Biochemist: The target is an HTH arsR-type domain-containing protein from Alphaproteobacteria, and the binder is a nanobody, a single antibody domain that reaches its target mainly through three loops, CDR1, CDR2 and CDR3. Residues are numbered straight along each chain as shown, not by an antibody scheme.
Target sequence: MNASAAAKVFAELGNETRLAVLLLLIRSGKEGLSIADIQSHLEIPLSTLSFHIQALAGADLIERERHGRMVMCRPNFDVLNEAVTYLKRECCVGVPARRRQAAE
Starting nanobody: DVQLQASGGGSVQAGGSLRLSCVASQNIFEFWTMGWYRQVPGSQRERVALIVFFLILYAGSVEGRFTISRDNAKNSIYLQMNNLKPEDSAVYYCRAKSRDEYWGQGTQVTVSS

Predicted complex (target, then binder):
């Protein structure tokens, strides 16, 4: 994951509603949730929810799969893990190792 | 199957306060969407407030006056209603949403001018 991709992940997660959507998907299990199920949880306008879903998908934080007339959403754990790993790696490149011990 | 018991309704004059409680029959979790809804006869039930994780959403008409809170240790959610207005008069229902949806029995709130 490069710096641009990591920045986009964190930018999109900086919204409380989008973060709550992602957390719902994480806790929903491997099947994920349909967009209708997510809307039933939050009861926000479908256009508002679709905007958040598109933002998450644009950062590759979720995968969407059409199952008939339903769209199932699932979290992309690989992308999430890569973004967190990027921060841990890049934040300490120019810092002596002994200072990293204090930071952990 | 979750059972929800709402209580704390009553009559109060405009400007007054009430605190509603809703107790669940089993543990509630951070990823469950818990909420308060209200209904005036002849109208559809409307969302007043909900909470899931750290996210709290209010209806615009109650924002700044009502506060939802959650106490998972007591399997409960609450609605603190301050500066009550006659238009807040309704039957108030609590809701729990996981994969399934559960509703409590209503509690009547009546605000007189």
């Amino acid at each position: 994951m490069n710096a641009s991709a990591a920045a986009k992940v964190f930018a999109e997660l900086g919204n409380e509603t989008r973060l709550a959507v992602l957390l719902l998907l994480i806790r929903s299990g491997k099947e994920g949730l349909s967009i209708a199920d997510i809307q039933s949880h939050l009861e926000i306008p479908l256009s508002t929810l679709s905007f958040h879903i598109q933002a998450l998908a644009g950062a590759d934080l979720i995968e969407r799969e059409r199952h008939g007339r339903m769209v199932m959403c699932r979290p992309n754990f690989d992308v999430l893990n890569e973004a967190v790993t990027y921060l841990k790696r890049e934040c300490c490149v120019g810092v002596p190792a002994r200072r990293r011990q204090a930071a952990e | 199957d979750v059972q929800l018991q709402a209580s704390g309704g009553g009559s109060v004059q405009a400007g007054g306060s009430l605190r509603l409680s809703c107790v669940a029959s089993q543990n509630i979790f951070e990823f469950w969407t818990m909420g308060w809804y209200r209904q005036v006869p002849g109208s559809q039930r409307e969302r007043v407030a909900l909470i899931v994780f750290f996210l709290i959403l209010y209806a615009g008409s109650v924002e700044g006056r009502f506060t939802i809170s959650r106490d998972n240790a007591k399997n409960s959610i609450y609605l603190q209603m301050n500066n009550l207005k006659p238009e807040d008069s309704a039957v108030y229902y609590c809701r729990a949403k996981s994969r399934d949806e559960y509703w409590g029995q209503g509690t009547q709130v009546t605000v007189s001018s």
How does the starting design sit?

Structural biologist: One caution first: the structures and the changes in binding both come from a structure prediction model and its interface score, and nothing here is a laboratory measurement. In the modelled complex, CDR2 lies on a greasy stretch of target helix. Binder F53 rests against target L23 and L24, F54 against E16, L19 and L23, and L55 against E16, T17 and A20, while L50 touches L42. In CDR1, F31 packs on target R27, and T33 hydrogen-bonds to H41. CDR3 handles the polar side: binder R95 forms a salt bridge with target E43, and K97 packs on S40 and H41. This design is the first reference.

Biochemist: Take CDR3 first. What does K97Q do, trading a charged side chain for a neutral polar one?

Structural biologist: It is strongly disfavored by the calculation. In the reference, K97 packs on target S40 and H41; with Q97 the model no longer settles on a confident placement. Lysine makes no salt bridge here, so the contacts don't explain so large a drop. The reference is unchanged.

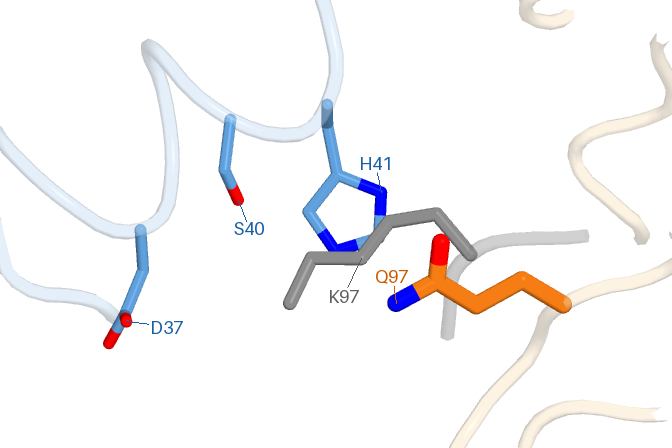
K97Q in close-up, with the old side chain in gray, the new one in orange and target residues D37, S40 and H41 in blue. Here and below, any dashes link polar atoms that lie close in one sampled model; a bond that most other predictions lack is treated as absent in the text.

Biochemist: The next candidate pairs K97Q with F53T in CDR2, putting a small polar residue in place of an aromatic one. How does it fare?

Structural biologist: Predicted affinity is much lower than the reference's. F53 packs on target L23 and L24, and the model gives no reliable pose for T53 or Q97. Threonine offers less greasy surface to those leucines, which may hurt, but the two changes come together and the loss can't be assigned to either. The starting design remains the reference.

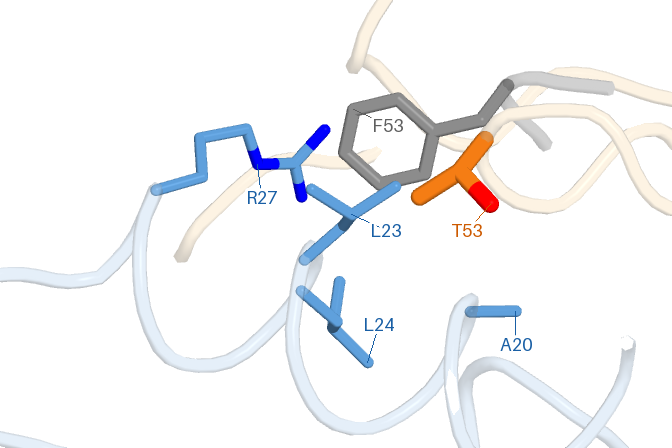
F53T in close-up, with target residues A20, L23, L24 and R27.

Biochemist: Now K97Q together with F29E in CDR1, an aromatic residue exchanged for an acidic one. What happens?

Structural biologist: This candidate ranks far higher than the reference. F29 has no steady target contact, and E29 only grazes target R27, though its negative charge plausibly suits that positive residue. Q97 now hydrogen-bonds to S40 and H41 and packs on H41. Nearby, the backbone of E30 bonds to R27, and W32 packs on R27 and L24. In exchange, F31 leaves R27, and R47 and L50 lose their contacts with L42. Since K97Q alone does badly, F29E makes the difference alongside Q97; F29E by itself remains untested. Both changes carry forward into the new reference.

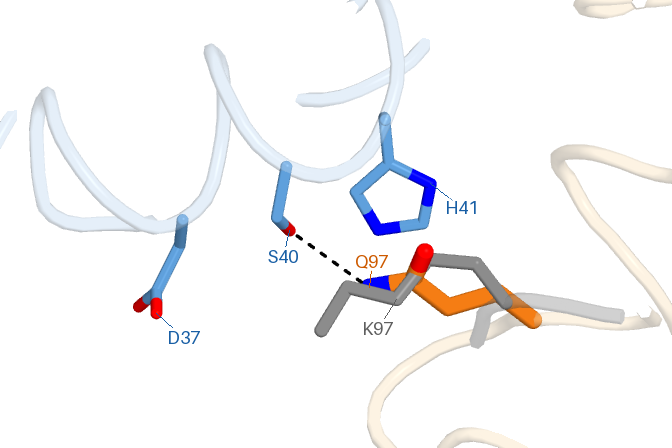
K97Q in close-up, with target residues D37, S40 and H41.

Biochemist: On that new reference, consider E30L in CDR1 with R95D in CDR3. One removes a negative charge, the other turns a positive one negative.

Structural biologist: A large predicted loss. R95 holds target E43 through a salt bridge and also bonds to the backbone of S40. An aspartate would set negative against negative at E43, a likely source of trouble. E30 meets R27 through its backbone, so its side chain is not what makes that bond. The model finds no dependable pose, and the pair doesn't separate the two effects. The reference stays.

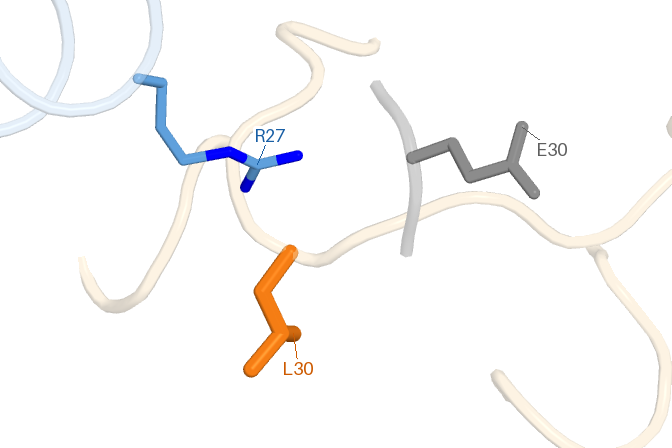
E30L laid onto the earlier design's pose, with target residue R27.

Biochemist: What about L57Y, at the far end of CDR2, adding a ring and a hydroxyl?

Structural biologist: It is inferior to the reference by the score, a plain loss rather than a collapse. L57 only brushes target L42 and I44, and Y57 only brushes T17 and L42. Elsewhere L55 gains packing on E16 while L50 loses its contact with E43. These small shifts don't clearly account for the result. L57 is kept.

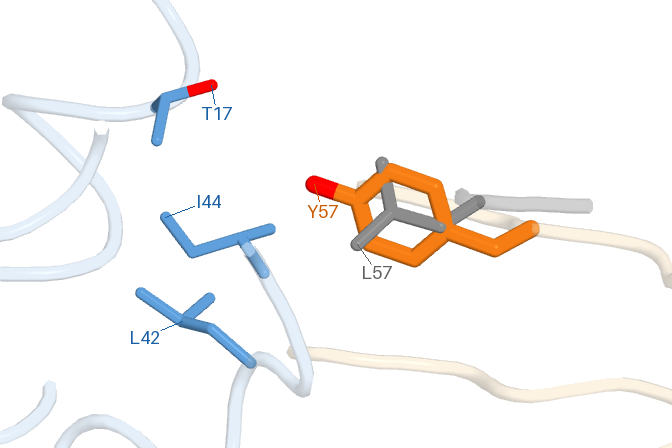
L57Y in close-up, with target residues T17, L42 and I44.

Biochemist: And S98G in CDR3, which strips the side chain down to hydrogen?

Structural biologist: Predicted affinity is lower, again by a plain margin. The backbone bond from position 98 to target H41 survives, but neighboring R99 stops packing on E31. Glycine is more flexible than serine, so it may hold this loop less firmly. The reference keeps S98.

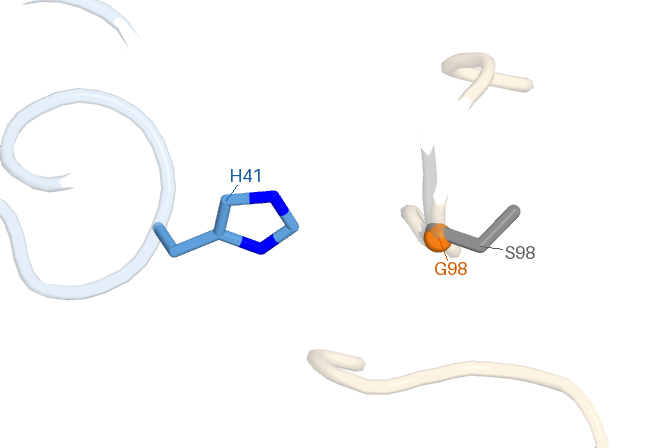
S98G in close-up, with target residue H41.

Biochemist: Suppose E29F restores the original CDR1 phenylalanine while Q97Y puts an aromatic residue in CDR3.

Structural biologist: The calculation disfavors that combination heavily. The reference has E29 close to target R27 and Q97 bonded to S40 and H41; the candidate has no trustworthy placement for either new residue. Losing the negative charge near R27 is a plausible factor, but this candidate alone can't say which change does the damage. Neither is adopted.

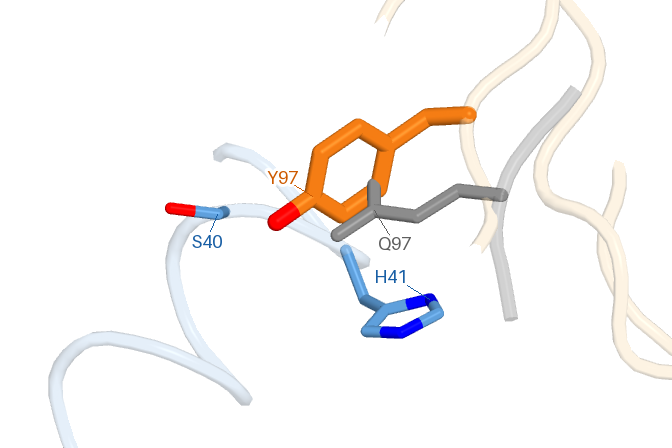
Q97Y in close-up, with target residues S40 and H41.

Biochemist: Two gentle changes next: V52L in CDR2 and S98T in CDR3, each slightly enlarging a side chain of similar character.

Structural biologist: The pair ranks level with the reference. V52 packs on target L24 and L42, and L52 keeps both while adding A20. T98 preserves the backbone bond to H41. R47 and L50 pick up contacts with L42, while L50 gives up E43. Similar chemistry probably explains why so little changes. The reference stays as it is.

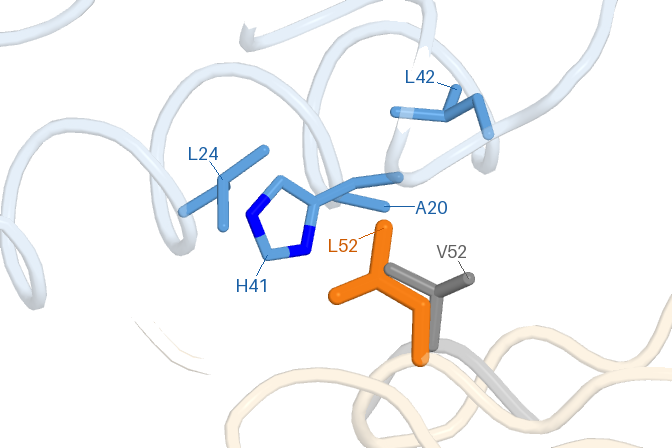
V52L in close-up, with target residues A20, L24, H41 and L42.

Biochemist: How about L50F with F53R, both in CDR2? The first adds bulk, and the second puts a positive charge where a phenylalanine sits.

Structural biologist: It ranks far lower. L50 packs on target E43, and F53 on L23, L24 and R27; the candidate yields no confident pose. An arginine facing two leucines and another arginine is an unpromising match, by greasiness and by charge. Still, L50F changes at the same time, so the blame isn't settled. Both original residues remain.

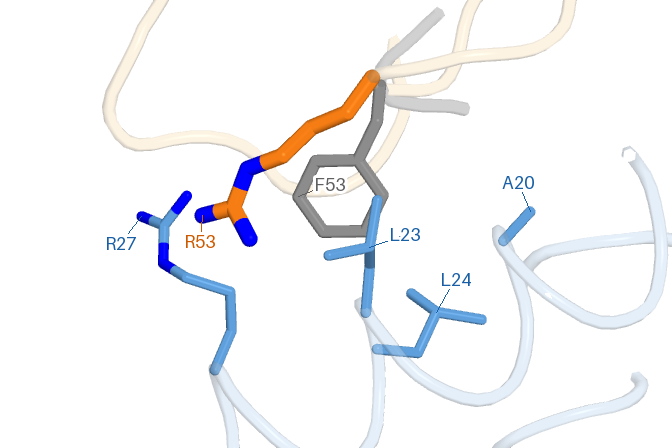
F53R laid onto the earlier design's pose, with target residues A20, L23, L24 and R27.

Biochemist: Then F53Y, which keeps the ring but adds a hydroxyl, combined with S98T.

Structural biologist: A large predicted loss, even though the contacts look respectable. Y53 still packs on target L23 and L24 and gains a hydrogen bond to the backbone of L23, but it no longer packs on R27. T98 keeps its backbone bond to H41, and S98T is also part of the level-ranking pair with V52L, so suspicion falls on Y53. Its polar hydroxyl may sit poorly among the leucines. The reference is unchanged.

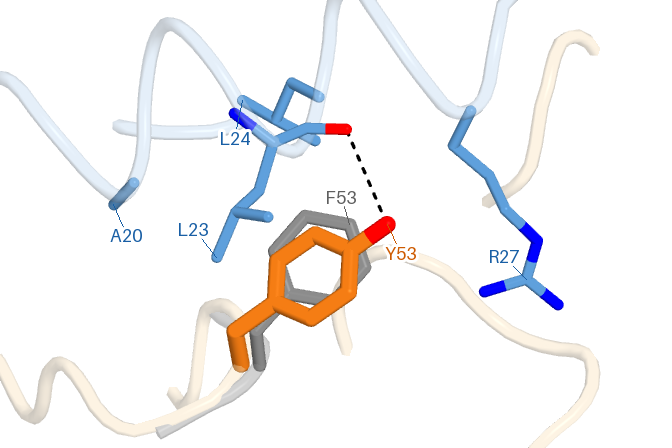
F53Y in close-up, with target residues A20, L23, L24 and R27.

Biochemist: What does R99G do in CDR3, removing a long positive side chain?

Structural biologist: The candidate is far inferior by the score. R99 forms a salt bridge with target E31, packs on it, and hydrogen-bonds to the backbone of S28. Glycine has no side chain to do any of this, and the model loses its confident pose. With only one change made, the loss belongs to R99G. R99 stays.

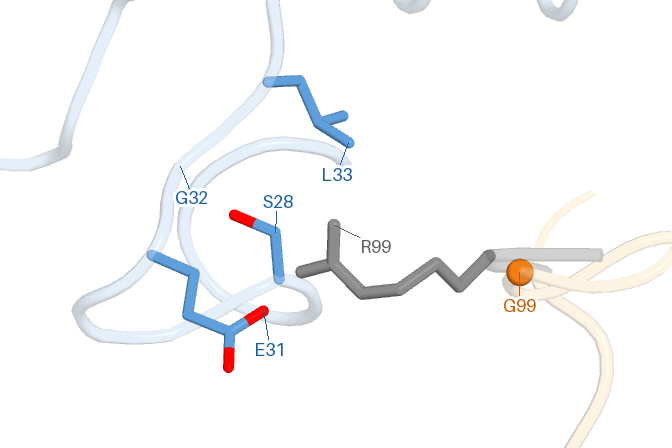
R99G in close-up, with target residues S28, E31, G32 and L33.

Biochemist: Next, F54Y in CDR2 with Q97N in CDR3: an added hydroxyl, and a shorter side chain of the same type.

Structural biologist: Predicted affinity is lower than the reference's, by a plain margin. F54 packs on target E16, L19 and L23, whereas Y54 has no steady contact. N97 still packs on H41 but drops the hydrogen bonds to S40 and H41, perhaps because it is shorter. Either change could contribute, so neither gets sole blame. The reference holds.

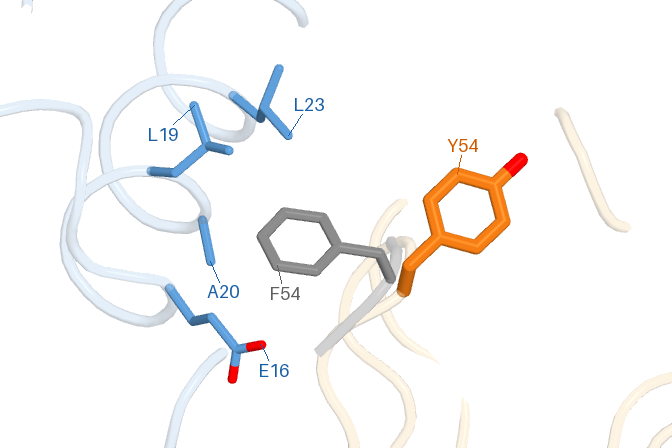
F54Y in close-up, with target residues E16, L19, A20 and L23.

Biochemist: Now F53L, swapping an aromatic for a smaller greasy residue, along with R99S, which replaces the arginine with a small polar one.

Structural biologist: Strongly disfavored by the calculation. Neither new residue has a confident placement. Serine is neutral and cannot make the salt bridge that R99 has with target E31, a likely reason for much of the loss. What F53L contributes can't be read from this pair. Both changes are dropped.

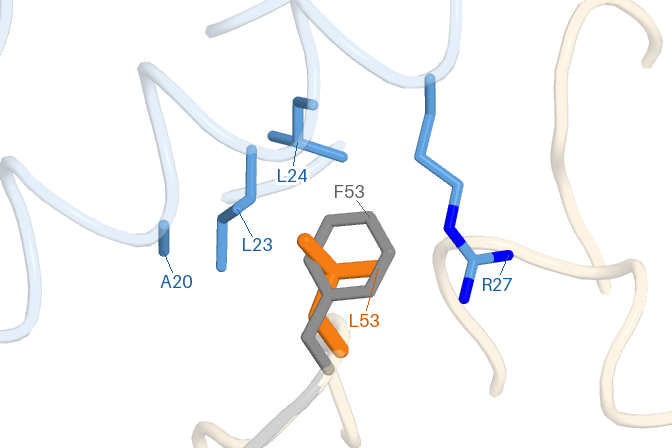
F53L in close-up, with target residues A20, L23, L24 and R27.

Biochemist: And E30D in CDR1, the same charge on a shorter side chain?

Structural biologist: Essentially no predicted change. Position 30 bonds to target R27 through its backbone both before and after, and the negative charge is retained, so a neutral result is unsurprising. E30 remains in the reference.

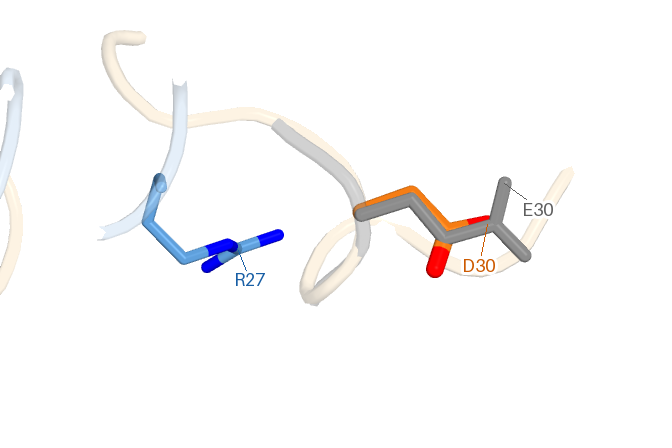
E30D in close-up, with target residue R27.

Biochemist: Try F53V alone, then: still greasy, but smaller and without the ring.

Structural biologist: It ranks about equal to the reference. V53 packs on the same target residues as F53: L23, L24 and R27. The backbone bond to R27 passes from E30 to F31, and V52 gains packing on H41. Evidently a greasy side chain can serve here without being aromatic. With no clear gain, F53 stays.

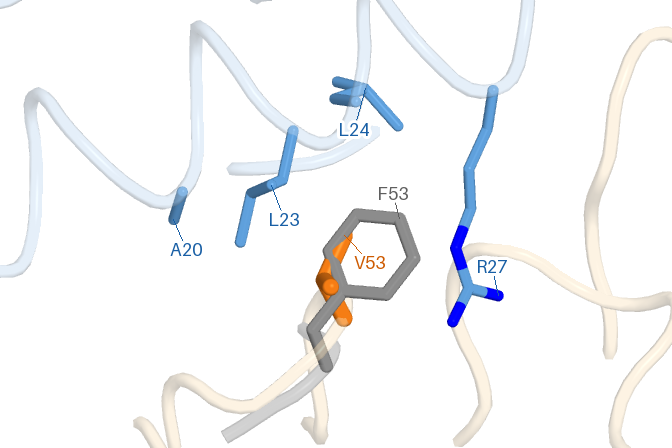
F53V in close-up, with target residues A20, L23, L24 and R27.

Biochemist: What if E29F is paired with L57M, a modest change at the edge of CDR2?

Structural biologist: Another large predicted loss. E29 lies near target R27, and L57 merely brushes L42 and I44; the candidate has no dependable pose. Giving up the negative charge beside R27 is again the plausible cause, though L57M is not tested separately. E29 and L57 are retained.

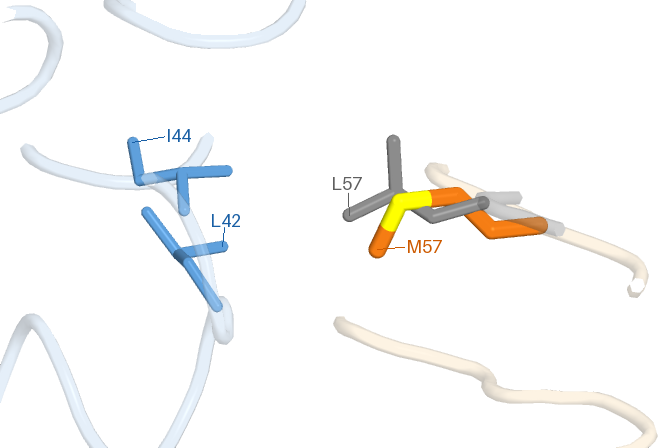
L57M in close-up, with target residues L42 and I44.

Biochemist: Combine F53V with Q97Y, then, leaving E29 in place.

Structural biologist: The score shows no meaningful difference from the reference. V53 keeps L23, L24 and R27. Y97 hydrogen-bonds to target S40 and packs on S40 and H41, so its ring and hydroxyl can both be used. T33 loses packing on H41 and V52 loses L24, without visible cost overall. Because Q97Y is tolerated here, the failure of E29F with Q97Y points more firmly at E29F. The reference doesn't move.

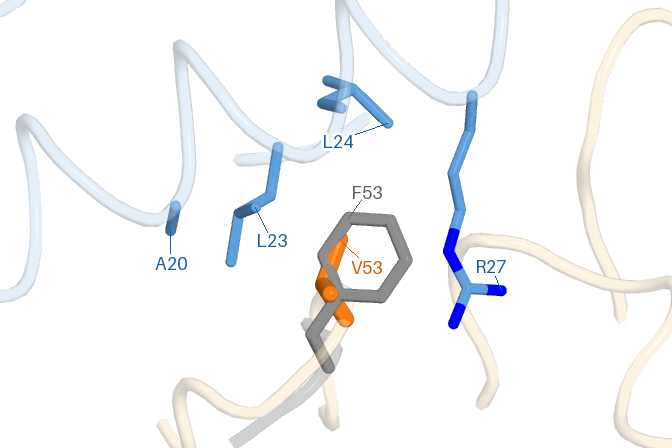
F53V in close-up, with target residues A20, L23, L24 and R27.

Biochemist: Consider F53L with L55I, two greasy-for-greasy changes in CDR2.

Structural biologist: The candidate ranks far lower. L53 keeps target L23 and R27 but loses L24. I55 packs on L19, A20 and L23, where L55 packs on A20 alone. Farther off, Y37 loses its hydrogen bond to E43, E30 its backbone bond to R27, and L50 its packing on E43. The altered shapes may shift the binder slightly, but the two changes can't be separated. F53 and L55 stay.

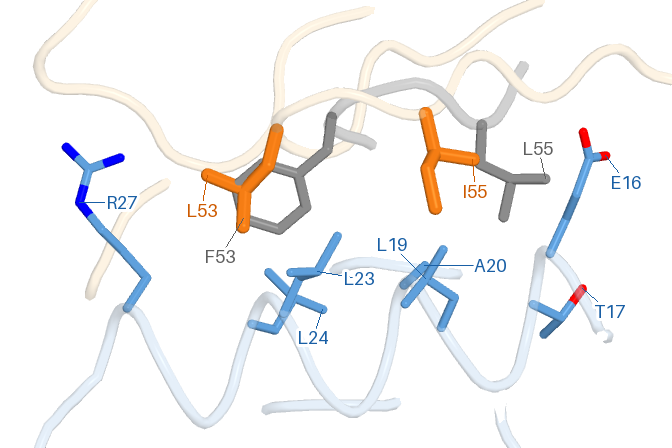
F53L and L55I in close-up, with target residues E16, T17, L19, A20, L23, L24 and R27.

Biochemist: And L50A, cutting a CDR2 leucine back to a small side chain?

Structural biologist: A plain predicted gain. L50 packs on target E43, while A50 has no steady contact of its own. Binder R47, however, now forms a salt bridge with E43, packs on it, and hydrogen-bonds to the backbone of L42. The smaller residue may leave room for the arginine to meet its opposite charge. L50A is carried forward, giving a new reference.

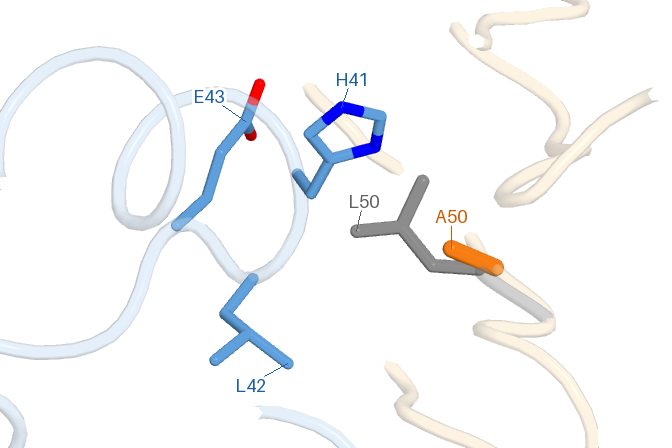
L50A in close-up, with target residues H41, L42 and E43.

Biochemist: Where does that leave the best design overall?

Structural biologist: It is this last reference, carrying F29E, K97Q and L50A, and it ranks far higher than the starting design.
Best design: DVQLQASGGGSVQAGGSLRLSCVASQNIEEFWTMGWYRQVPGSQRERVAAIVFFLILYAGSVEGRFTISRDNAKNSIYLQMNNLKPEDSAVYYCRAQSRDEYWGQGTQVTVSS

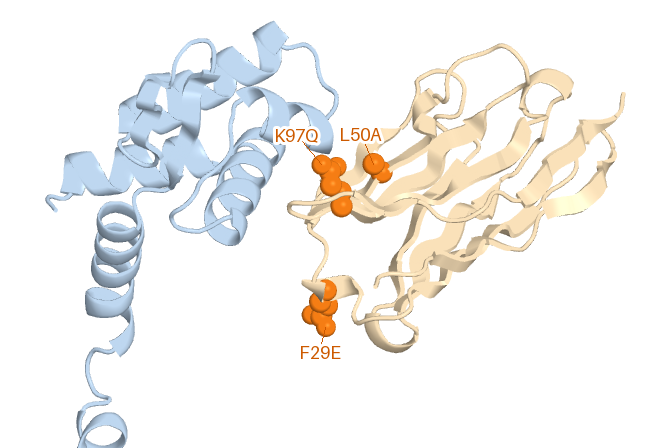
The whole final complex, with the target in pale blue, the binder in pale orange and the side chains that differ from the start as orange spheres.

Biochemist: So what does this target want from a binder?

Structural biologist: The predictions favor a greasy CDR2 flanked by well-placed charges. At position 53, facing target L23, L24 and R27, phenylalanine and valine both serve. Tyrosine looks unfavorable, and threonine, arginine and leucine appear only in losing pairs. F54 and L55 fill the neighboring helix surface; their replacements also lose, but never in isolation. V52 can probably become leucine.

The charges matter as much. R99 should stay, to pair with target E31: glycine fails there on its own, and serine fails in a pair. R95 suits E43, and aspartate is best avoided, though its one trial also includes E30L. A small residue at 50 is favored, apparently because it lets R47 reach E43 too. An acidic residue at 29, near target R27, is strongly favored over phenylalanine when 97 is glutamine.

Position 97 needs a side chain that can engage S40 and H41. Glutamine and tyrosine both do so when E29 is present, while asparagine is doubtful. At 98, serine or threonine is preferable to glycine. At 30, aspartate does as well as glutamate, since the contact with R27 comes from the backbone. W32, T33 and Y37 also make contacts in the final model, but no change tests them, so keeping them is a cautious choice, not a demonstrated need.